The binder covers a surface of the target where hydrophobic side chains from several short helices lie among arginines and lysines. The target is a Comamonadaceae protein containing a 6-O-methylguanine DNA methyltransferase DNA binding domain, and the binder is a 77-residue minibinder.

Target sequence: MATSSWREKLAAYRHLPQVKPIPEPLRARLGEGRMLVPSPLDVDAAMRRVPAGRWTTVRALAADMAQAQGADVGCVVTTGIFATLVARAADEAEQLAEAQGAGAEQPDGTPYWRTLKADGSLNPKYPGGVERQMQRLEAEGHVIEQQGRLLRVQDPAVPAPVPRPRRRGVSAG

Starting binder: EELEGLSEEERARAMKTVNYRQEEYFEENGPAGFDFFLDVVFEFAAEKDIELEDVDSDENIDAFSAFVNAEVAKARQ

Backbone model:
Amino acid sequence: MATSSWREKLAAYRHLPQVKPIPEPLRARLGEGRMLVPSPLDVDAAMRRVPAGRWTTVRALAADMAQAQGADVGCVVTTGIFATLVARAADEAEQLAEAQGAGAEQPDGTPYWRTLKADGSLNPKYPGGVERQMQRLEAEGHVIEQQGRLLRVQDPAVPAPVPRPRRRGVSAG
Amino acid sequence: EELEGLSEEERARAMKTVNYRQEEYFEENGPAGFDFFLDVVFEFAAEKDIELEDVDSDENIDAFSAFVNAEVAKARQ
Repeated sequence: MATSSWREKLAAYRHLPQVKPIPEPLRARLGEGRMLVPSPLDVDAAMRRVPAGRWTTVRALAADMAQAQGADVGCVVTTGIFATLVARAADEAEQLAEAQGAGAEQPDGTPYWRTLKADGSLNPKYPGGVERQMQRLEAEGHVIEQQGRLLRVQDPAVPAPVPRPRRRGVSAG
Repeated sequence: EELEGLSEEERARAMKTVNYRQEEYFEENGPAGFDFFLDVVFEFAAEKDIELEDVDSDENIDAFSAFVNAEVAKARQ
């Protein structure tokens, strides 16, 4: 089978997800309660829900998964590690589909570039590095700016400027 | 910011060490190795009294890299 080893690793964590007590040494910062440690498949599903033109962070995904599964907090570290695993698996599937022909029906792949690191910066561990992620985000209408050594998606906190909507062939400007 | 405490070369080396250990646990050690790495992260964050997402920040990455290597060495005894 031409299936990549990364796709097999998505299913290898059969003991996850777990909702368990927040480890005692972490309770000063995280509080009392239970922590969700998600599976790679949980993270994949969460990343797939991010539509084109939007973005999220590993921190937000961890919190969303925790809420959905009845935990008080999510494990940001696990979520970040598994986001990279998901990205690798999605890239391998995409490469296999390309090798079989440009006219083949596109696989329904995980849009992993829409998920940023917990600090909101682009993720250099994704296939193709930050350059590829930036290109994909820009193709979906995002503006990327550099803050120090980090690349971040500019959040348009204000309504779009008047000439902004480039819905295709609208203006020559 | 802590970037003034580390050269770009030192930060890059520390990050490469952490990435290597993460890859080792993905590819060679499987789920049990991942659980071990996660426990190391929890211990470091508690000892430094920082958020989990900050363990590999620019200001912490050098210390985190050294901590990871030390914990791996202890486990292999």

Every structure here is predicted, and every effect comes from a computed assessment of the interface rather than a measurement.

At the start, the binder's second helix meets target I81, R88 and K125, its third runs from target Y13 past V77 to P25, and an acidic loop reaches target R29 and R59. Each step makes replacements in the incumbent, the best binder so far.

## Step 1

Problem: Is the F34V/E51Y/L52F variant predicted to bind more tightly or more loosely than the starting design?

Solution: Far more loosely, so the start remains the incumbent. Binder F34 lies against target Y13, T78, I81 and F82, while E51 pairs with target R29 and L52 touches target L26. The variant cannot be placed reliably. Valine may be too small for the aromatic site, but any of the replacements could be responsible.

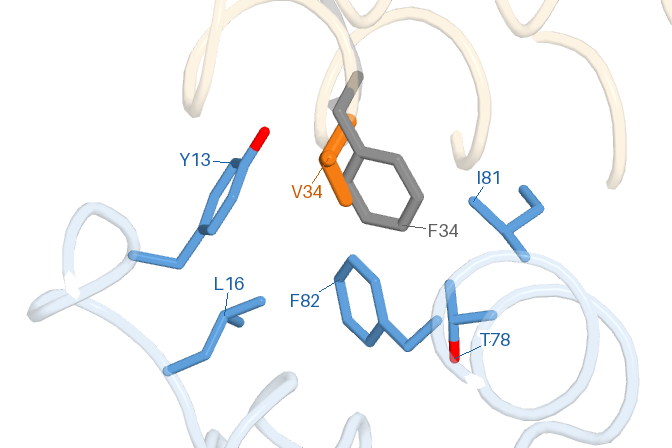
F34V, with the old side chain gray, the new one orange, and target Y13, T78, I81 and F82 blue. These views use one predicted model apiece and draw its polar contacts as dashes; a bond that most other predictions lack is treated as absent in the text.

## Step 2

Problem: Say we build R11W/V41F/E51Y into the binder. Is the prediction a gain, a loss or no real change?

Solution: A large loss. Aromatic rings replace R11 near target R149, V41 against target V77, and E51 opposite target R29. No dependable binding arrangement emerges, so crowding at position 41 is only one possible cause.

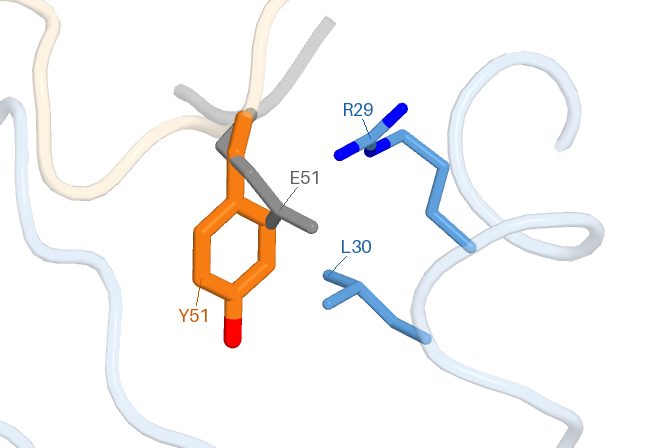
E51Y beside target R29 and L30.

## Step 3

Problem: Does E2L/A46G/L52Y weaken predicted binding?

Solution: No, it strengthens it, and this variant becomes the incumbent. In the binder's loop, Y52 keeps leucine's contact with target L26, adds L30, C75 and V77, and hydrogen-bonds to the target backbone at G74 and V76. G46 largely lets go of target P25, and position 2 has no lasting contact before or after. Tyrosine's ring and hydroxyl offer the most visible explanation, though their effect is not isolated.

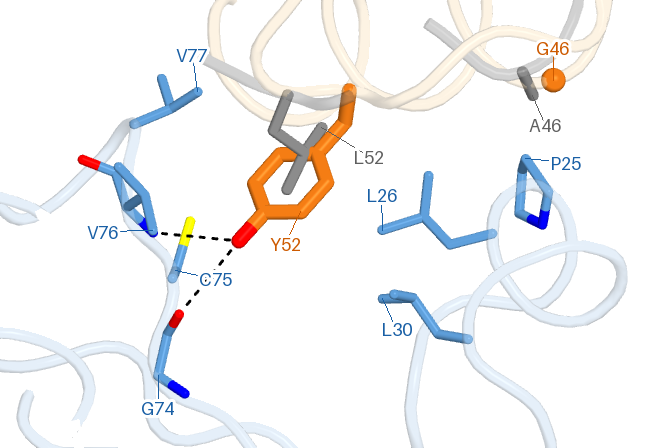
L52Y and A46G with target P25, L26, L30 and G74 through V77.

## Step 4

Problem: Does Q22S/F34D/A45M help or hurt predicted binding?

Solution: It hurts greatly, leaving no trustworthy pose. In the incumbent, Q22 rests on target I81 and A45 grazes target L26. Putting charged aspartate into the hydrophobic site of binder F34 is plausibly the most costly change.

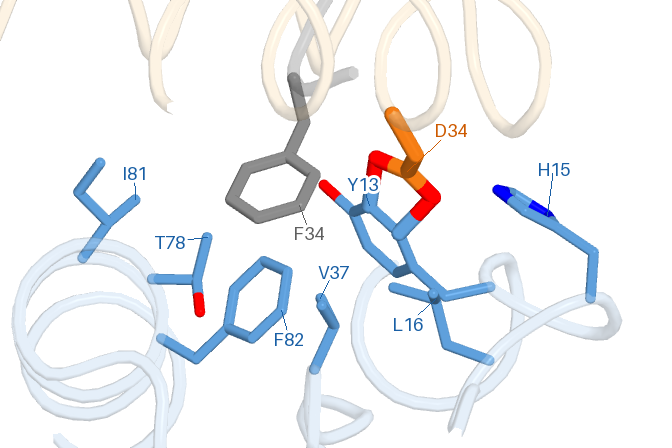
F34D among target Y13, T78, I81 and F82.

## Step 5

Problem: Would you expect Q22Y/D49F/Y52L to bind more tightly or more loosely than the incumbent?

Solution: More loosely, by prediction. Y22 touches target I81 much as glutamine does. F49 lies against target A28 and R29 but gives up the salt bridge and backbone hydrogen bond to R29, and L52 retreats to target L26 alone. Either loop replacement could account for the decline.

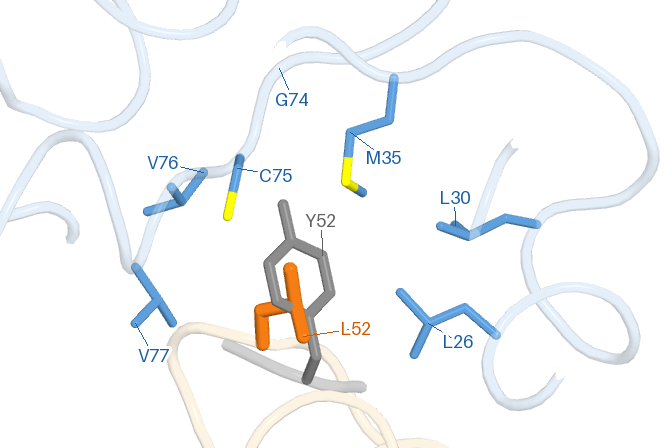
Y52L beside target L26, L30 and G74 through V77.

## Step 6

Problem: Suppose we introduce E1S/N19Y. Gain, loss or no real change in modelled binding?

Solution: A gain, and both replacements carry forward. On the second helix, N19 only hydrogen-bonds to target K125, whereas Y19 spreads over target I81, T84, R88 and K125 and hydrogen-bonds to R88. Position 1 still has no steady partner. The binder also shifts, bringing L2 onto target R88 and V18 onto target V77 and I81, so the benefit may come from the new seating as a whole.

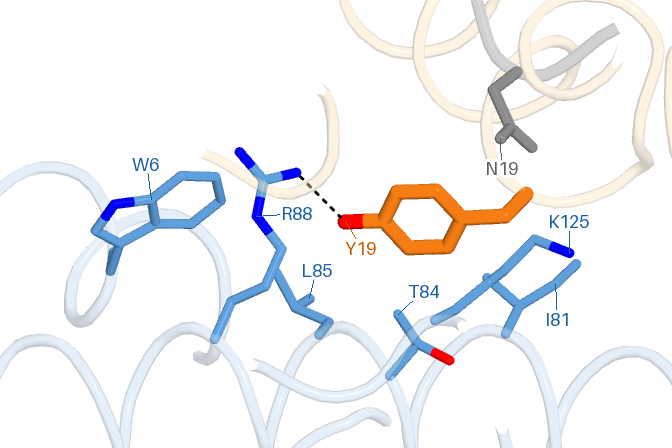
N19Y with target I81, T84, R88 and K125, the old binder laid onto the new pose.

## Step 7

Problem: Is D49W/I50W predicted to make this a weaker binder?

Solution: Yes, much weaker, with no reliable placement. In the incumbent's loop, D49 forms a salt bridge with target R29, which binder I50 only brushes. The tryptophans remove that charge pairing and may be too bulky for the loop.

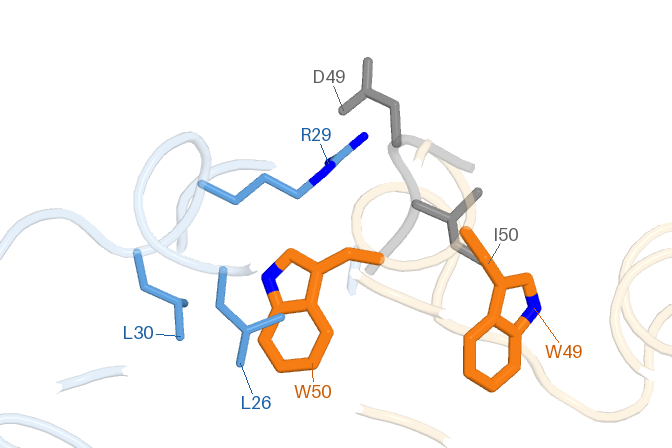
D49W and I50W near target L26, R29 and L30, the variant laid onto the earlier pose.

## Step 8

Problem: In the prediction, does L2R/D49E/E51D help or hurt?

Solution: It hurts badly. L2 lies against target R88 and K125, and arginine there sets a positive charge beside R88. E49 keeps the backbone hydrogen bond to target R29, but neither it nor D51 keeps a salt bridge. Repulsion and a poorer fit of the acids may both contribute, since conserving charge does not conserve reach.

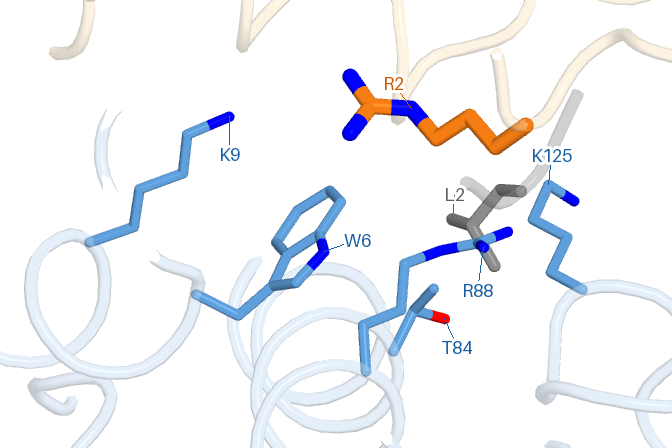
L2R near target W6, R88 and K125.

## Step 9

Problem: Does Y19N/Y25L/Y52L come out tighter or looser than the incumbent in predicted binding?

Solution: Tighter, and it takes over as incumbent. N19 trades tyrosine's broad packing for its earlier hydrogen bond to target K125. L52 touches target L26 and V77 without tyrosine's hydrogen bonds, and position 25, on the second helix, has no stable contact either way. Elsewhere, binder L2, F26 and V41 gain target W6, H15 and V77, respectively. Contacts at the replaced positions do not explain the gain, but neither Y19 nor Y52 is required here.

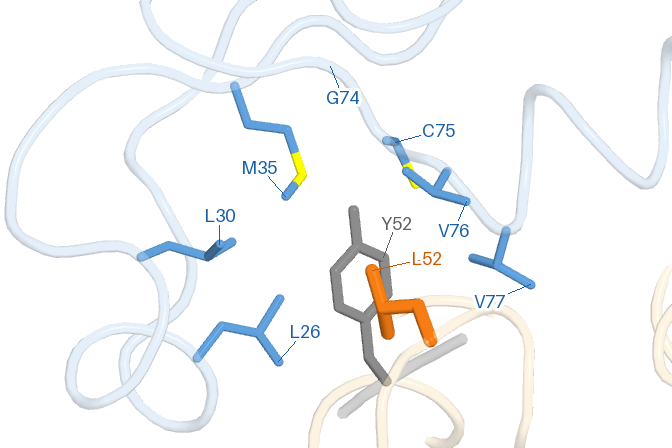
Y52L with target L26, C75, V76 and V77.

## Step 10

Problem: Say the binder receives S1L/V41R/F42M. Does computed binding show a gain, a loss or no real change?

Solution: A large loss. On the third helix, R41 brings a charge against hydrophobic target V77, and M42 keeps target P23 and L26 but exchanges C75 for M35. L1 has no steady contact, and as the binder shifts, L2 leaves target W6 and R88. Disturbed hydrophobic packing is a likely cause.

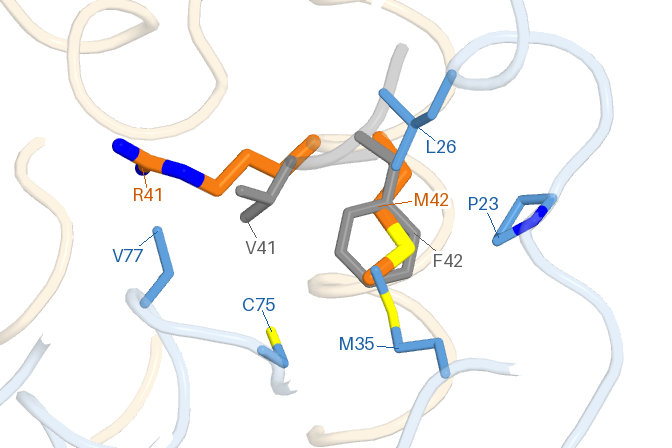
V41R and F42M against target P23, L26, M35, C75 and V77.

## Step 11

Problem: Does F26Y/G46A make the modelled binding weaker?

Solution: No, it is about unchanged, and the incumbent stays. Y26 retains the ring's contacts with target A12, Y13 and H15 and adds a hydrogen bond to the A12 backbone. A46 regains target P25. Hydrogen bonds to target R29 rearrange, while binder E51 and D58 lose salt bridges, so gains and losses may cancel.

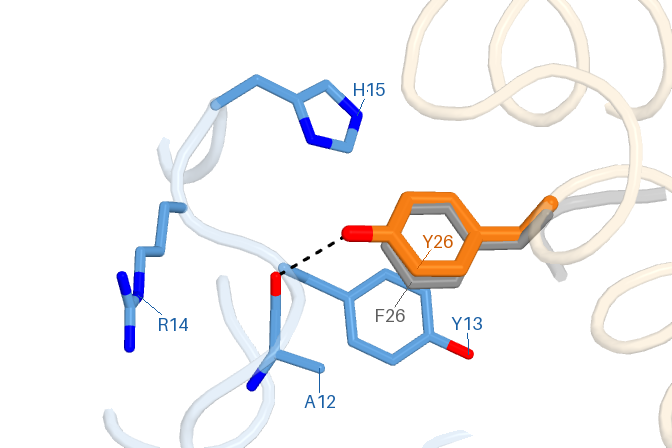
F26Y beside target A12, Y13 and H15.

## Step 12

Problem: Is F26L/L38Y/E43L expected to help or hurt?

Solution: It hurts severely, and the predicted placement is uncertain. F26L removes the ring lying on target A12, Y13 and H15, while L38Y enlarges a third-helix side chain already against target V37. Both seem likelier causes than replacing E43, which only skims target P25.

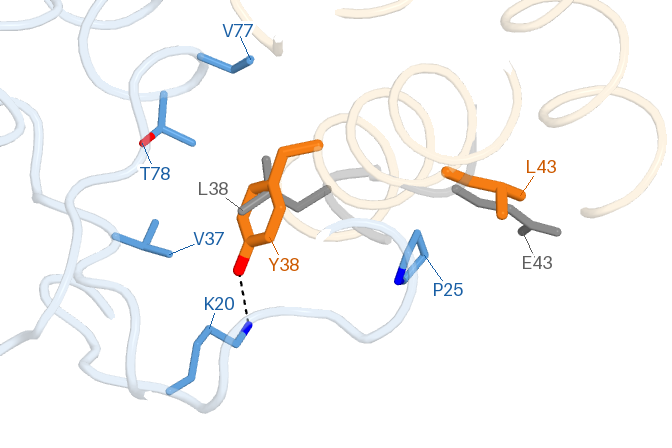
L38Y and E43L with target P25, V37 and V77.

## Step 13

Problem: Can you tell whether Q22M/F42L/A45Y is predicted to hold the target more tightly or more loosely?

Solution: More loosely. M22 adds target F82 to its packing but loses glutamine's hydrogen bond to target Y13. L42 swaps target C75 for V77. Y45 lies on target L26 and R29 and hydrogen-bonds to R29, while binder D49 loses its backbone bond there. The new contacts apparently do not repay those displaced.

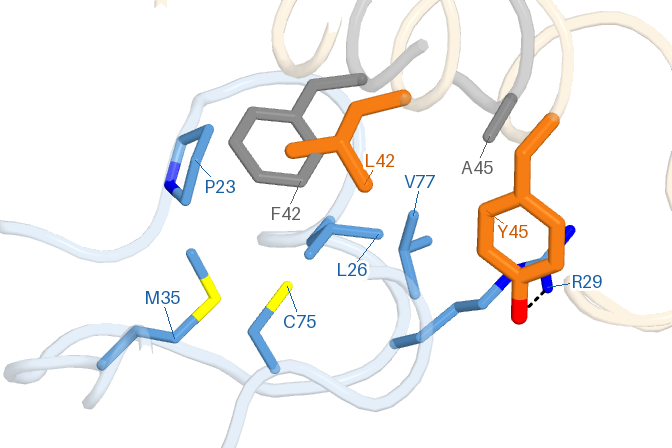
F42L and A45Y near target P23, L26, R29, C75 and V77.

## Step 14

Problem: Suppose we make N19I/F26K/E51Q. Gain, loss or no real change in predicted affinity?

Solution: A large loss. I19 gives up the hydrogen bond to target K125, K26 sits on target I81 instead of A12, Y13 and H15, and neutral Q51 loses the salt bridge to target R29. Binder L2 also leaves target W6 and R88, so the damage is probably shared among several sites.

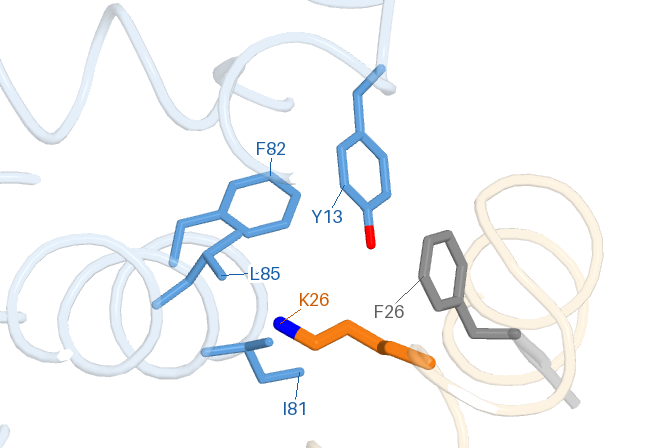
F26K with target Y13, I81 and F82, the old binder laid onto the new pose.

## Step 15

Problem: Does G46Y/E51I/E53K give a weaker binder in the calculation?

Solution: Yes, far weaker. Y46 meets target P25 and I51 meets target V77, but the loop's salt bridges from E51 to target R29 and from E53 to target R59 disappear. K53 makes only a backbone hydrogen bond to R59, and the binder shifts. A less acidic loop plausibly suits these arginines poorly.

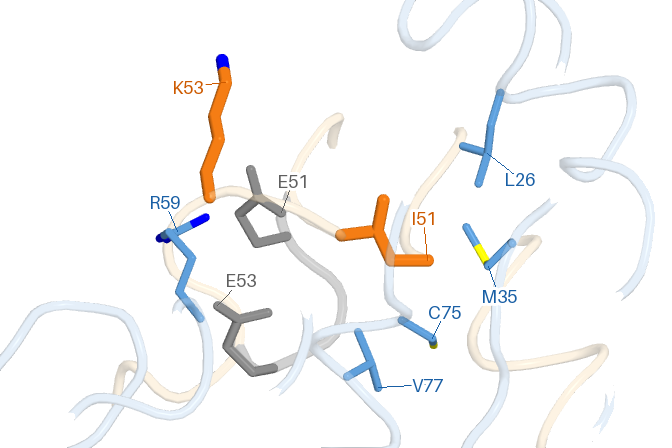
E51I and E53K with target R59 and V77, the old binder laid onto the new pose.

## Step 16

Problem: Does F26Y/G46A/E51D help or hurt computed binding?

Solution: Neither, so the incumbent stays. As in step 11, Y26 bonds to the backbone of target A12 and A46 rests on target P25. The shorter D51 scarcely reaches target R29 or R59. Its tolerance here suggests that the loss in step 8 owes more to L2R or D49E.

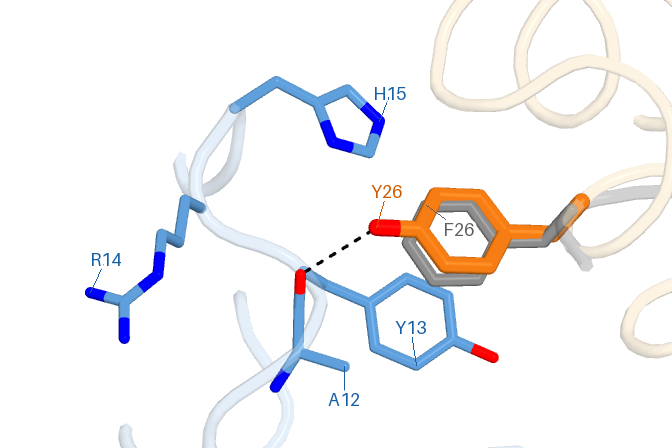
F26Y alongside target A12 through H15.

## Step 17

Problem: Should L2A/N19H/E23R be expected to bind more tightly or more loosely than the incumbent?

Solution: Neither; predicted binding is about the same, and the incumbent is kept. A2 holds target W6 but loses R88. H19 touches target I81, T84 and K125, hydrogen-bonding to T84 instead of K125. R23 gains target W6 but turns a salt bridge with target K9 into a meeting of like charges. New packing may offset that cost.

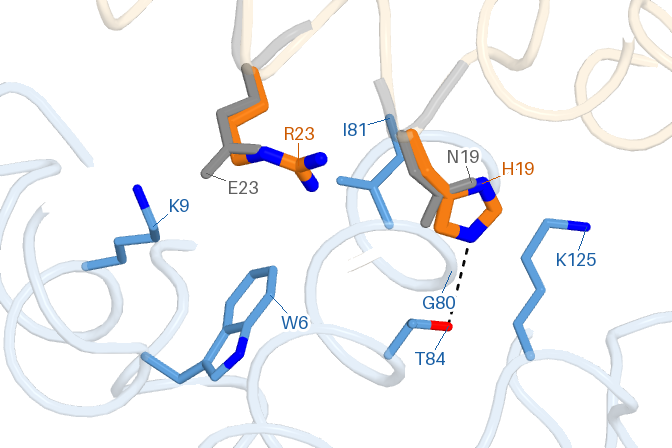
N19H and E23R with target W6, K9, I81, T84 and K125.

## What the predictions favor

The best design overall comes from step 9. It differs from the start by E1S/E2L/Y25L/A46G and is predicted to bind far better.

Final binder: SLLEGLSEEERARAMKTVNYRQEELFEENGPAGFDFFLDVVFEFAGEKDIELEDVDSDENIDAFSAFVNAEVAKARQ

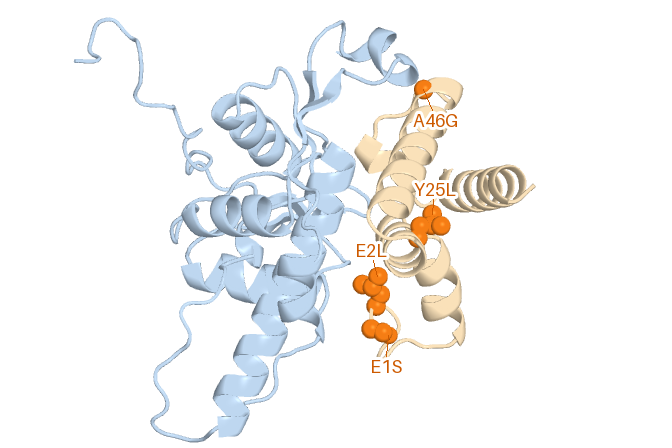
The whole final complex, with the target pale blue, the binder pale orange and side chains that differ from the start as orange spheres.

Because replacements come in groups, preferences at single positions are inferences. The predictions favor a hydrophobic face on the binder's third helix: aromatic F34 against target Y13, H15, L16, V37 and F82, aliphatic L38 and V41 against target V37 and V77, and aromatic F42 against target P23, L26 and C75.

On the second helix, they favor phenylalanine or tyrosine at position 26 and a glutamine at 22 that can hydrogen-bond to target Y13. Position 19 accepts asparagine, tyrosine or histidine, all capable of hydrogen bonding. Position 2 suits a nonpolar side chain near target W6.

In the loop, they favor aspartate at 49 for target R29, glutamate at 53 for target R59, and leucine or tyrosine at 52, while the salt bridge from binder E51 appears dispensable. They argue against shrinking the third helix's interface rings, adding bulk or charge to its hydrophobic face, stripping acids from the loop, and placing positive side chains beside target R59 or R88.